# Nanobody recognition of 5-methylcytosine-specific restriction enzyme A

The target is a Bacillota protein annotated as 5-methylcytosine-specific restriction enzyme A, possibly a single domain of it.

Target sequence: MPNKDDFLKEIQKLLNGAKSKGASYIDINSGEVHRSLGGYPGKKHAMPSCCDAMYELMKDNDEIISAPQSGKGASLTIRYYI

Starting nanobody: QVQLVESGGGLVQAGDSLTLSCAASGRTFSIAAMGWFRQHPGKEREFVASIYVFIDRTYYADSVKGRFTISRDDVKNMVYLQMNSLKPEDTAVYYCAAMDEVGIVRDPDAYDYWGQGTQVTVSS

In silico complex, binder last:
């Protein structure tokens, strides 16, 4: 089961990849991140830890494109500016 | 349905402070974010500030950053805009807005509910 540090590393890898491609931003979805590291979907998923990692890496100008009402769930999508 | 009522607008001098208030009533349980927009004469509405309900994040237009502060009272369903160091270019009608579903807070099209606006006039 991925932990928060695993999610942080994956998200940072995605951010670095977008930067090396010259992108001005990247939209990252929590469900896609968790699926890529495994353990989701499933009964004992770590989606809250995935979302916590995504919020932790947000800078002041980054935008929340969508989110569930609780703020943590598979629909969380954040636009990170590069 | 949600209704939004702004108050606190008025005429002030450059350098003054002013606090705007926005009261939300109705089915406020579902509100995900609240914010302020303003409309200068002859211009389109522009984003001023916003605050999410579900996370402690606030957003500001570059033109007001460091001078304006948005805050929320969850118990009273109020949002406030503290405006310091007011300039003549801050003269506008200020609108309170709220969104049910989380979207881009700088985008006025993401907001479902709007107040009628309150005039702020800053004289030199």
């Amino acid at each position: 089961m991925p932990n928060k540090d695993d999610f942080l590393k994956e998200i940072q890898k995605l951010l670095n990849g977008a930067k090396s491609k010259g992108a001005s931003y990247i939209d990252i979805n929590s469900g896609e991140v968790h699926r890529s590291l495994g353990g989701y979907p499933g009964k004992k998923h770590a989606m809250p830890s995935c979302c916590d990692a995504m919020y932790e890496l947000m800078k002041d100008n980054d935008e929340i494109i969508s989110a569930p009402q609780s703020g943590k769930g598979a629909s969380l999508t954040i636009r990170y500016y590069i | 349905q949600v209704q939004l009522v702004e108050s606190g607008g008025g005429l002030v001098q450059a350098g003054d402070s002013l606090t705007l208030s926005c009261a939300a009533s109705g089915r406020t349980f579902s509100i995900a974010a609240m914010g302020w927009f303003r409309q200068h004469p002859g211009k389109e509405r522009e984003f001023v500030a916003s605050i999410y309900v579900f996370i402690d994040r606030t957003y500001y237009a570059d033109s007001v950053k460091g001078r304006f502060t948005i805050s929320r009272d969850d118990v009273k369903n109020m949002v406030y805009l503290q405006m310091n160091s007011l300039k003549p270019e801050d003269t506008a009608v200020y609108y309170c807005a709220a969104m049910d579903e989380v979207g881009i807070v700088r985008d006025p099209d993401a907001y479902d509910y709007w107040g009628q606006g309150t005039q702020v006039t800053v004289s030199s």

The site comprises the target's helical Y55, a loop from M58 to D62, a strand from E63 to S66, and a second loop from A67 to G71. Numbering is sequential along each chain and follows no antibody scheme.

All structures and outcomes here express how a predictive model sees the interface; none comes from an experiment. Each candidate is made from, and compared with, the best design so far, called the template.

## R57Y/I104F

In the starting nanobody, R57 of CDR2 lies against target M58 and hydrogen-bonds to the backbone of K59 and D60, while I104 of CDR3 rests on target I65. With both made aromatic, the candidate ranks far lower. The model cannot place it reliably. Losing arginine's hydrogen bonds is a plausible cause, although the phenylalanine may contribute.

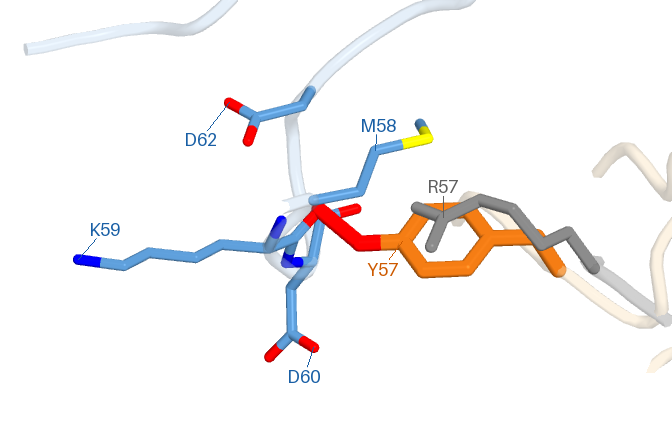
R57Y is shown with the old side chain in gray, the new one in orange, and target M58, K59, D60 and D62 in blue. The close-ups each come from a single predicted structure, whose polar contacts are dashed; the text follows the consensus of the predictions, so the two can differ.

## Y52M/V102Y

Methionine replaces the binder's Y52, which contacts target I64, and tyrosine replaces V102, which contacts target S66 and A67. The pair is predicted to be strongly deleterious, and no dependable complex emerges. Either removing a ring or adding one could spoil the fit along the strand.

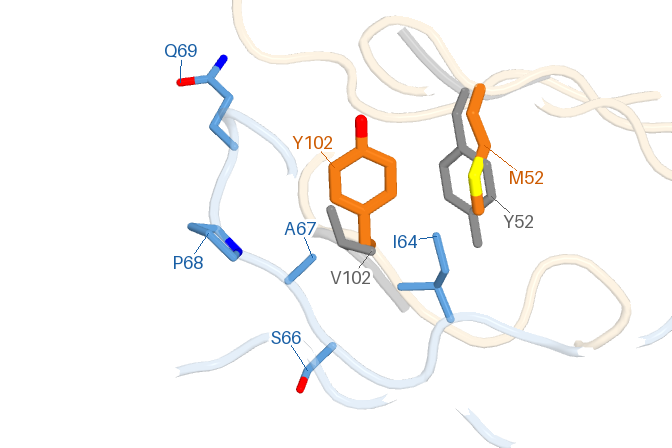
V102Y and Y52M appear beside target I64 and S66 to Q69.

## Y52W/R57D/Y59A

Three CDR2 residues change: Y52 at target I64, R57 at target M58 to D60, and Y59, which hydrogen-bonds to the backbone of target D62. By the model, this candidate is much less likely to bind. Its placement is uncertain, but aspartate should suit an acidic loop poorly, and alanine has no hydroxyl to offer.

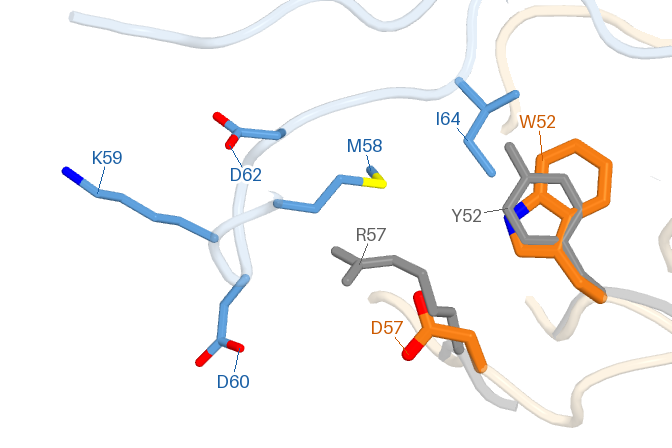
R57D and Y52W are laid onto the template's pose, near target M58, D60, D62 and I64.

## A110L

The binder's A110, in CDR3, has no consistent contact with the target. With leucine there, the candidate ranks higher and becomes the template. Leucine makes no consistent contact either, so the interface contacts do not explain the gain.

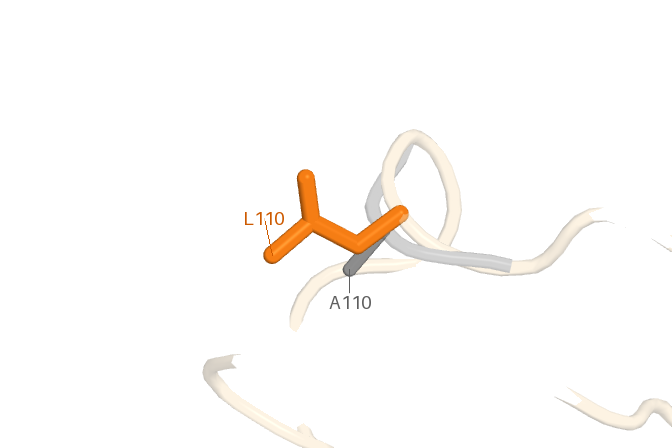
A110L is shown with no target residue near enough to draw.

## R57L

Leucine replaces the binder's R57, the partner of target M58 and of the K59 and D60 backbone. The mutation is expected to reduce affinity. L57 still meets M58 but makes neither hydrogen bond, which suggests that arginine's polar tip contributes something that nonpolar contact alone cannot supply.

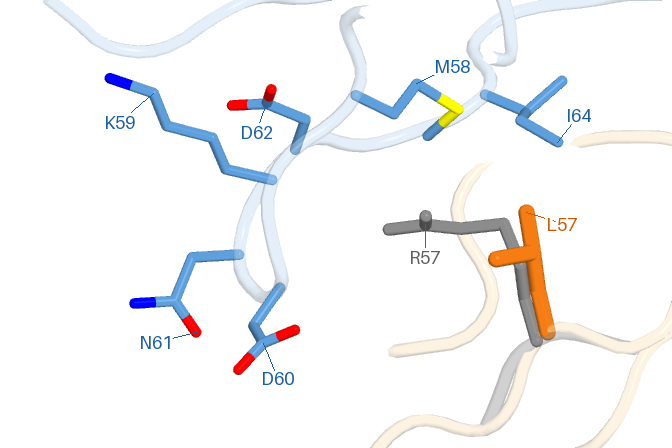
R57L faces target M58 to D62 and I64.

## F54I

The binder's F54, a CDR2 ring lying against target I64 and G71, becomes isoleucine. This is computed to be highly unfavorable. I54 touches target S70 instead, and binder R57 loses its hydrogen bond to target D60. The shorter, branched side chain may seat CDR2 differently, disturbing a contact three residues away.

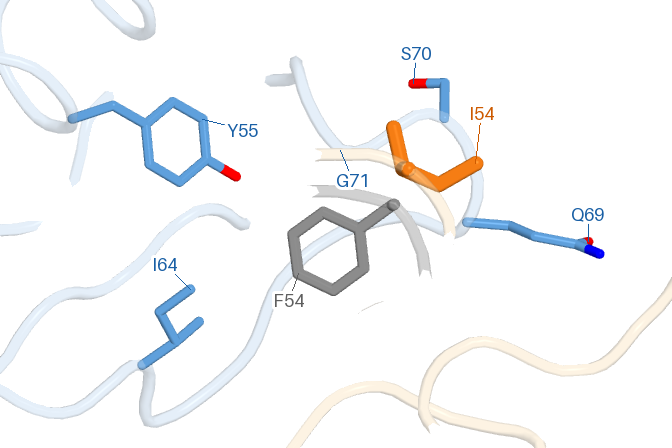
F54I is seen among target Y55, I64 and Q69 to G71.

## I104T

Threonine replaces the binder's I104, which in this template contacts target I65 and shares a main-chain hydrogen bond with target I64. The change is predicted to be neutral and is not kept. T104 preserves both interactions and also reaches target E63. Both side chains are β-branched, which probably lets one stand in for the other beside a strand.

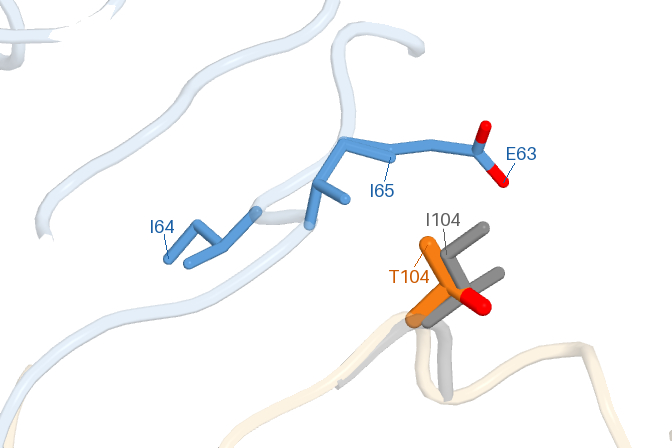
I104T lies alongside target E63, I64 and I65.

## F54I/I104P

Isoleucine again replaces binder F54 at target I64 and G71, now with proline replacing I104 at target I64 and I65. The candidate ranks lower. I54 only grazes target Q69 and G71, and the bond from binder R57 to D60 is again lost, though binder I55 gains contact with I64. P104 keeps the I65 contact but, lacking an amide hydrogen, gives up the main-chain bond. The penalty is smaller than for F54I alone, hinting that proline offsets some of it.

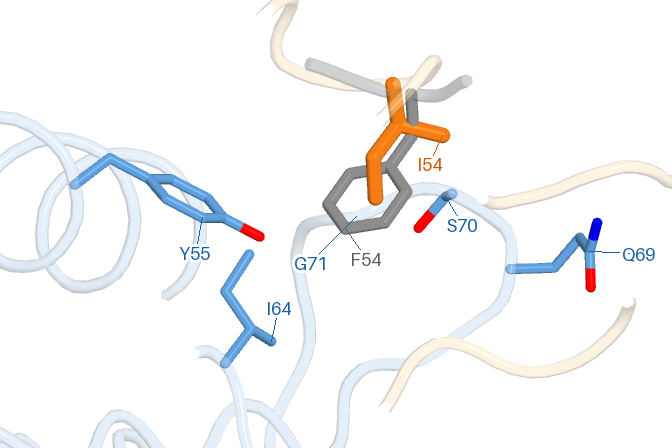
F54I is drawn with target Y55, I64, Q69, S70 and G71.

## I55Y/Y59N/G103Y

These mutations alter binder I55, which leans on target Y55; Y59, which bonds to the target's D62 backbone; and G103, which skims target I64 and I65. A large loss of affinity is predicted, with no well-defined binding geometry. The new rings may crowd the interface, or asparagine may be too short to reach D62.

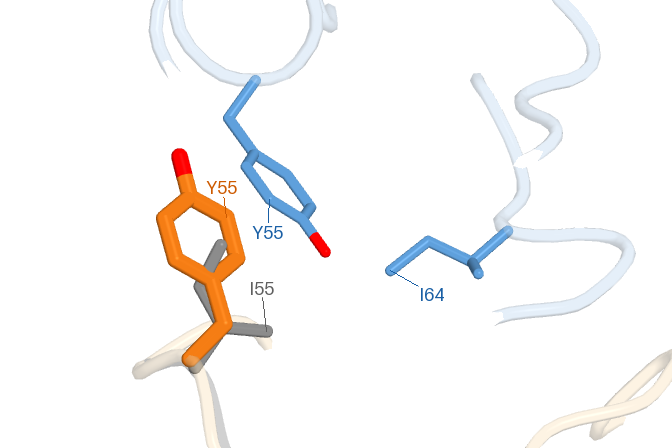
The binder's I55Y sits near target Y55 and I64.

## A32G/V102P

Glycine replaces A32 of CDR1, which brushes target Q69, and proline replaces V102, which in this template contacts target I64 and A67. The combination is computed to be unfavorable. G32 still brushes Q69. P102 leaves I64, contacts A67 and P68, and forms a main-chain bond with A67, while binder F54 picks up target S70. These additions may not make up for the lost I64 contact or a more flexible CDR1.

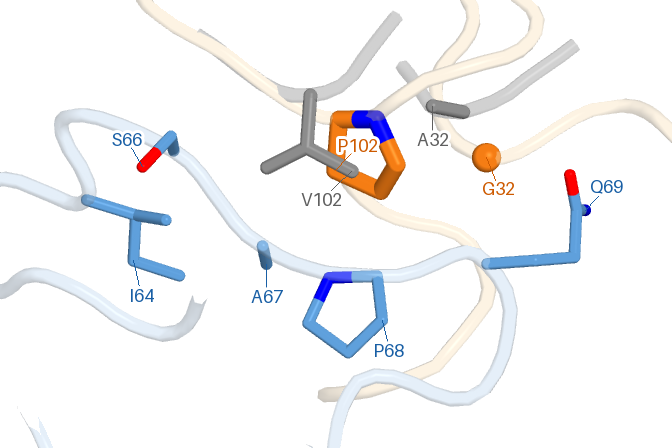
V102P and A32G are shown with target I64 and S66 to Q69.

## F54M/V102Q

Binder F54 and V102 both cover target I64, and also touch G71 and A67, respectively. Exchanging them for methionine and glutamine makes binding far less likely, by the model, which settles on no clear arrangement. Two flexible side chains, one of them polar, may cover this nonpolar patch poorly.

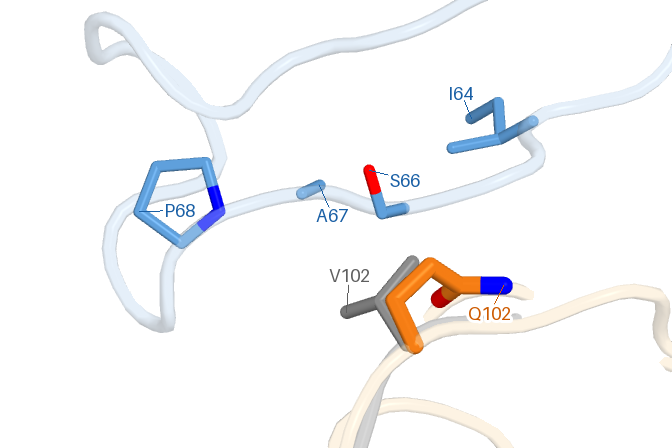
V102Q appears next to target I64, S66, A67 and P68.

## A32E/R57I

Glutamate takes the place of binder A32, at the edge of target Q69, and isoleucine that of R57, on the target's M58 to D60 segment. The candidate ranks far below the template and has no trustworthy pose. Isoleucine, like leucine, cannot reproduce arginine's hydrogen bonds; its branching or the added glutamate might account for the steeper fall.

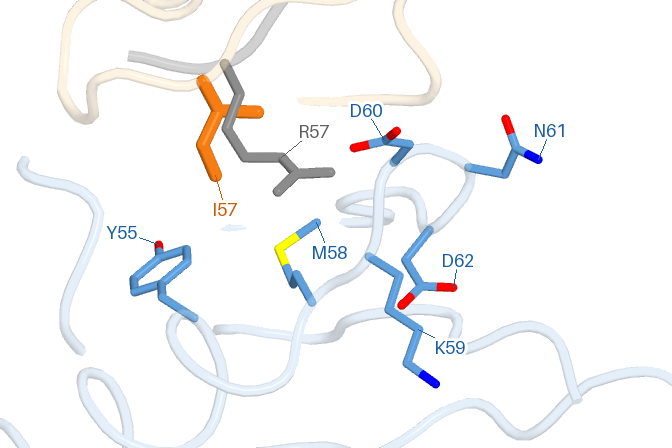
R57I is set against target Y55 and M58 to D62.

## G103K/I104P

Binder G103, in light contact with target I64 and I65, becomes lysine, and I104, which bonds to the I64 backbone and rests on I65, becomes proline. The pair is expected to enhance affinity and joins A110L in the template. K103 remains a marginal contact and P104 stays on I65, but binder R106 gains a hydrogen bond to the backbone of target N61. Removing glycine and adding proline both restrict a backbone, so a stiffer CDR3 may position R106 better. Neither mutation can be credited alone.

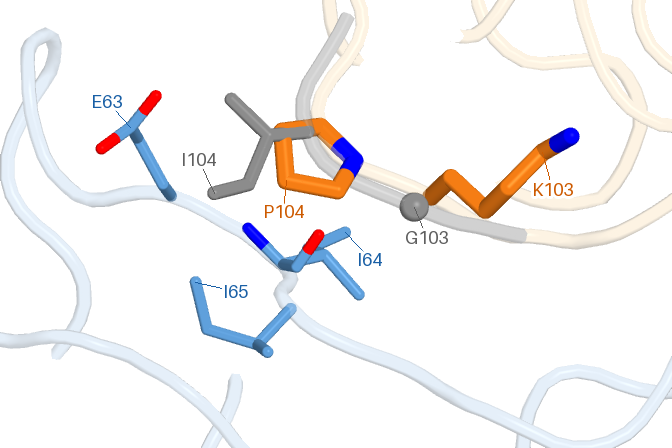
I104P and G103K run beside target E63, I64 and I65.

## F29S/F54T/P108I

Each CDR receives a mutation. Binder F29 grazes target Q69, F54 now lies against target Y55, I64 and G71, and P108 has no persistent partner. Together the changes are predicted to be beneficial, and all are carried forward.

T54 hydrogen-bonds to the backbone of target Q69 and touches S70, while the main chains of binder S29 and I31 also bond to Q69. Binder I55 takes over contact with I64 and G71, and I108 still has no regular partner. Smaller side chains plausibly let a polar network close around Q69, although their separate contributions are unresolved.

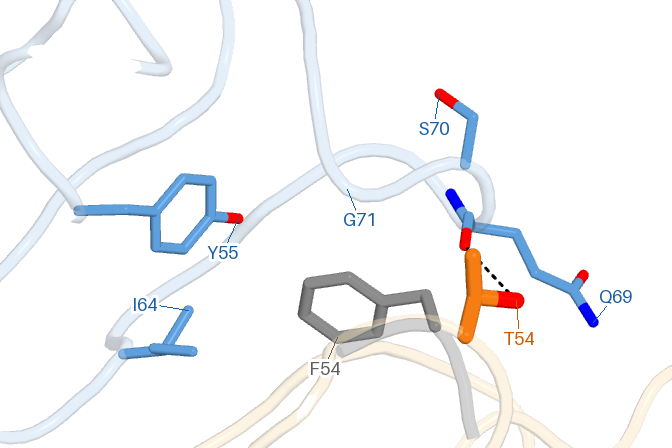
F54T is pictured with target Y55, I64 and Q69 to G71.

## S29N/K103Y/P104K

This candidate changes binder S29, bonded through its backbone to target Q69; K103, which skims target I64 and I65; and P104, on I65. It ranks much lower. N29 keeps its bond, Y103 meets target S66, and K104 contacts E63 and I65 and restores the main-chain bond to I64. However, K104 puts a positive charge near target R79, binder I31 loses its Q69 bond, and binder V102 leaves I64. Repulsion and a loosened CDR3 are both possible causes.

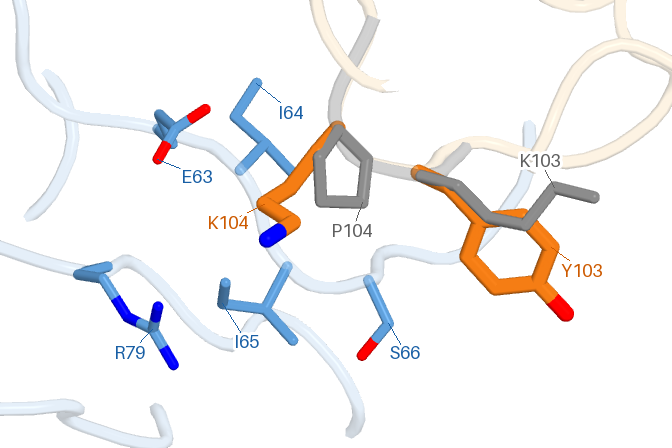
P104K and K103Y are drawn with target E63 to S66 and R79.

## R57E/R106M

Binder R57 now contacts target M58 and bonds to the backbone of K59, D60 and D62. Binder R106 bonds to both backbone and side chain of target N61 and forms a salt bridge with E63. Replacing them with glutamate and methionine is expected to reduce affinity sharply. No reliable complex is obtained, probably because an acidic surface loses two cationic partners and faces a new carboxylate.

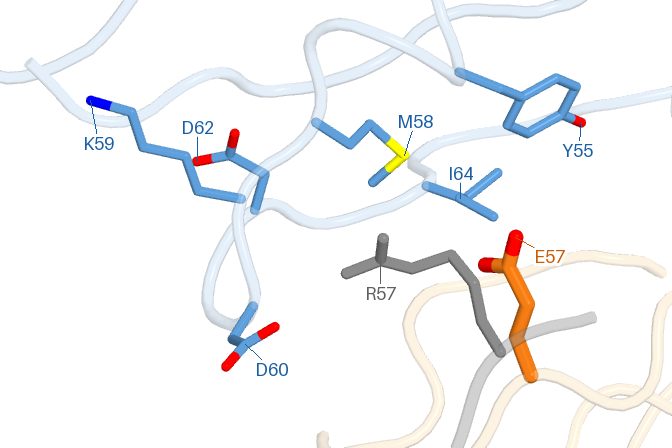
R57E is superposed on the template's pose, near target M58, K59, D60 and D62.

## V102M/R106Y

Methionine replaces binder V102, on target I64 and A67, and tyrosine replaces R106, at target N61 and E63. The result is computed to be very unfavorable. M102 keeps valine's contacts and extends to target Q69 and G71, and binder T54 adds packing against Q69. Yet Y106 merely rests on E63, without the salt bridge or N61 bonds. Binder I55 also loses I64 and G71, and R57 its D60 bond. The extra packing seems a poor exchange for these interactions.

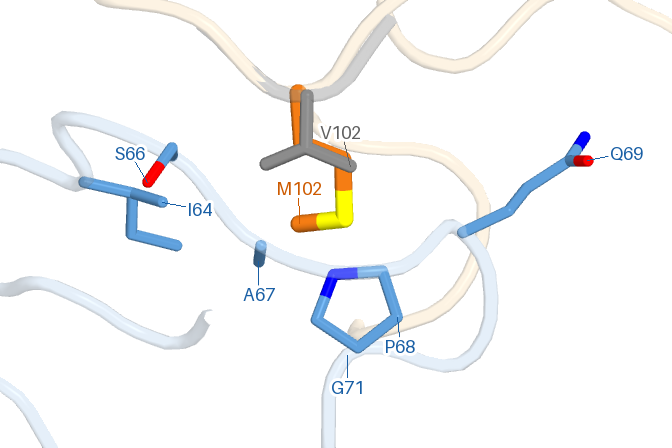
V102M is shown amid target I64, A67, Q69 and G71.

## I55T/R57P/Y59F

The residues changed here are binder I55, on target Y55, I64 and G71; R57, on the target's M58 to D62 loop; and Y59, bonded to the D62 backbone. The set is predicted to be severely deleterious, leaving the nanobody's position unresolved. Proline and phenylalanine cannot donate the original hydrogen bonds, and threonine offers less nonpolar surface, so any of the three could contribute.

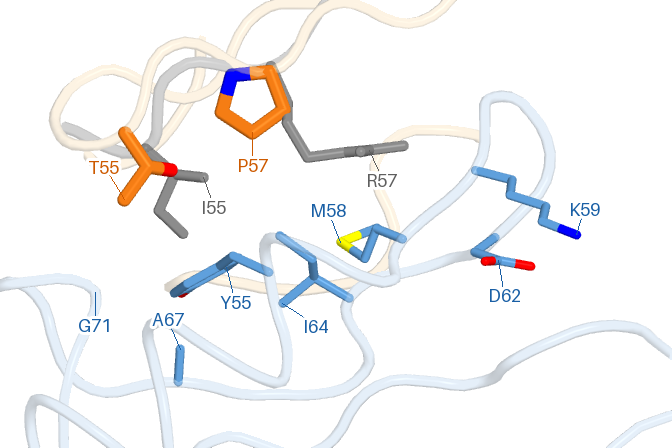
I55T and R57P appear with target residues including Y55, M58, D62 and I64.

## The resulting design

The best design carries F29S/F54T/G103K/I104P/P108I/A110L. It ranks far higher than the starting nanobody, and its interface is predicted with confidence.

Final sequence: QVQLVESGGGLVQAGDSLTLSCAASGRTSSIAAMGWFRQHPGKEREFVASIYVTIDRTYYADSVKGRFTISRDDVKNMVYLQMNSLKPEDTAVYYCAAMDEVKPVRDIDLYDYWGQGTQVTVSS

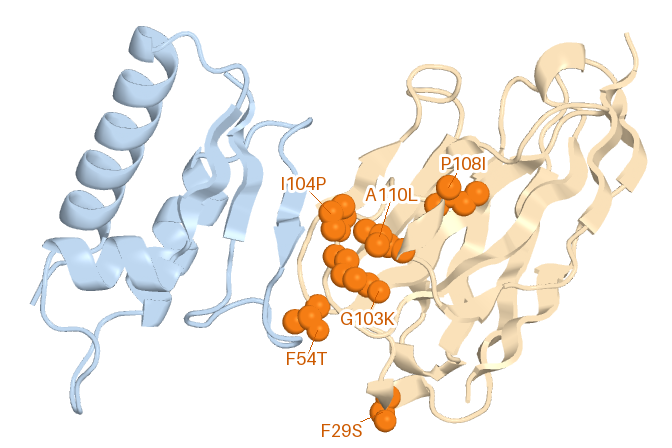
The whole complex shows the target in pale blue and the binder in pale orange, with side chains that differ from the start as orange spheres.

## What the target asks of a binder

The predictions favor hydrogen-bond donors along the target's acidic stretch: binder R57 for the backbone of K59, D60 and D62, Y59 for that of D62, and R106 for N61 and E63. The evidence is clearest for R57, the only one of these mutated alone.

At the center, they favor nonpolar cover, with binder Y52, I55 and a compact V102 around target I64, and P104 on I65. Position 104 also accepts threonine in an earlier template, while proline is favored in combination with K103. Near target Q69, small polar S29 and T54 are favored as part of a set with I108. L110 helps for reasons the contacts do not reveal.

The predictions argue against replacing either interface arginine and against isoleucine at binder position 54. Less certainly, because other mutations accompany them, they disfavor an acidic residue at 57, larger side chains at 102, tyrosine at 103, and a positive charge at 104 near target R79.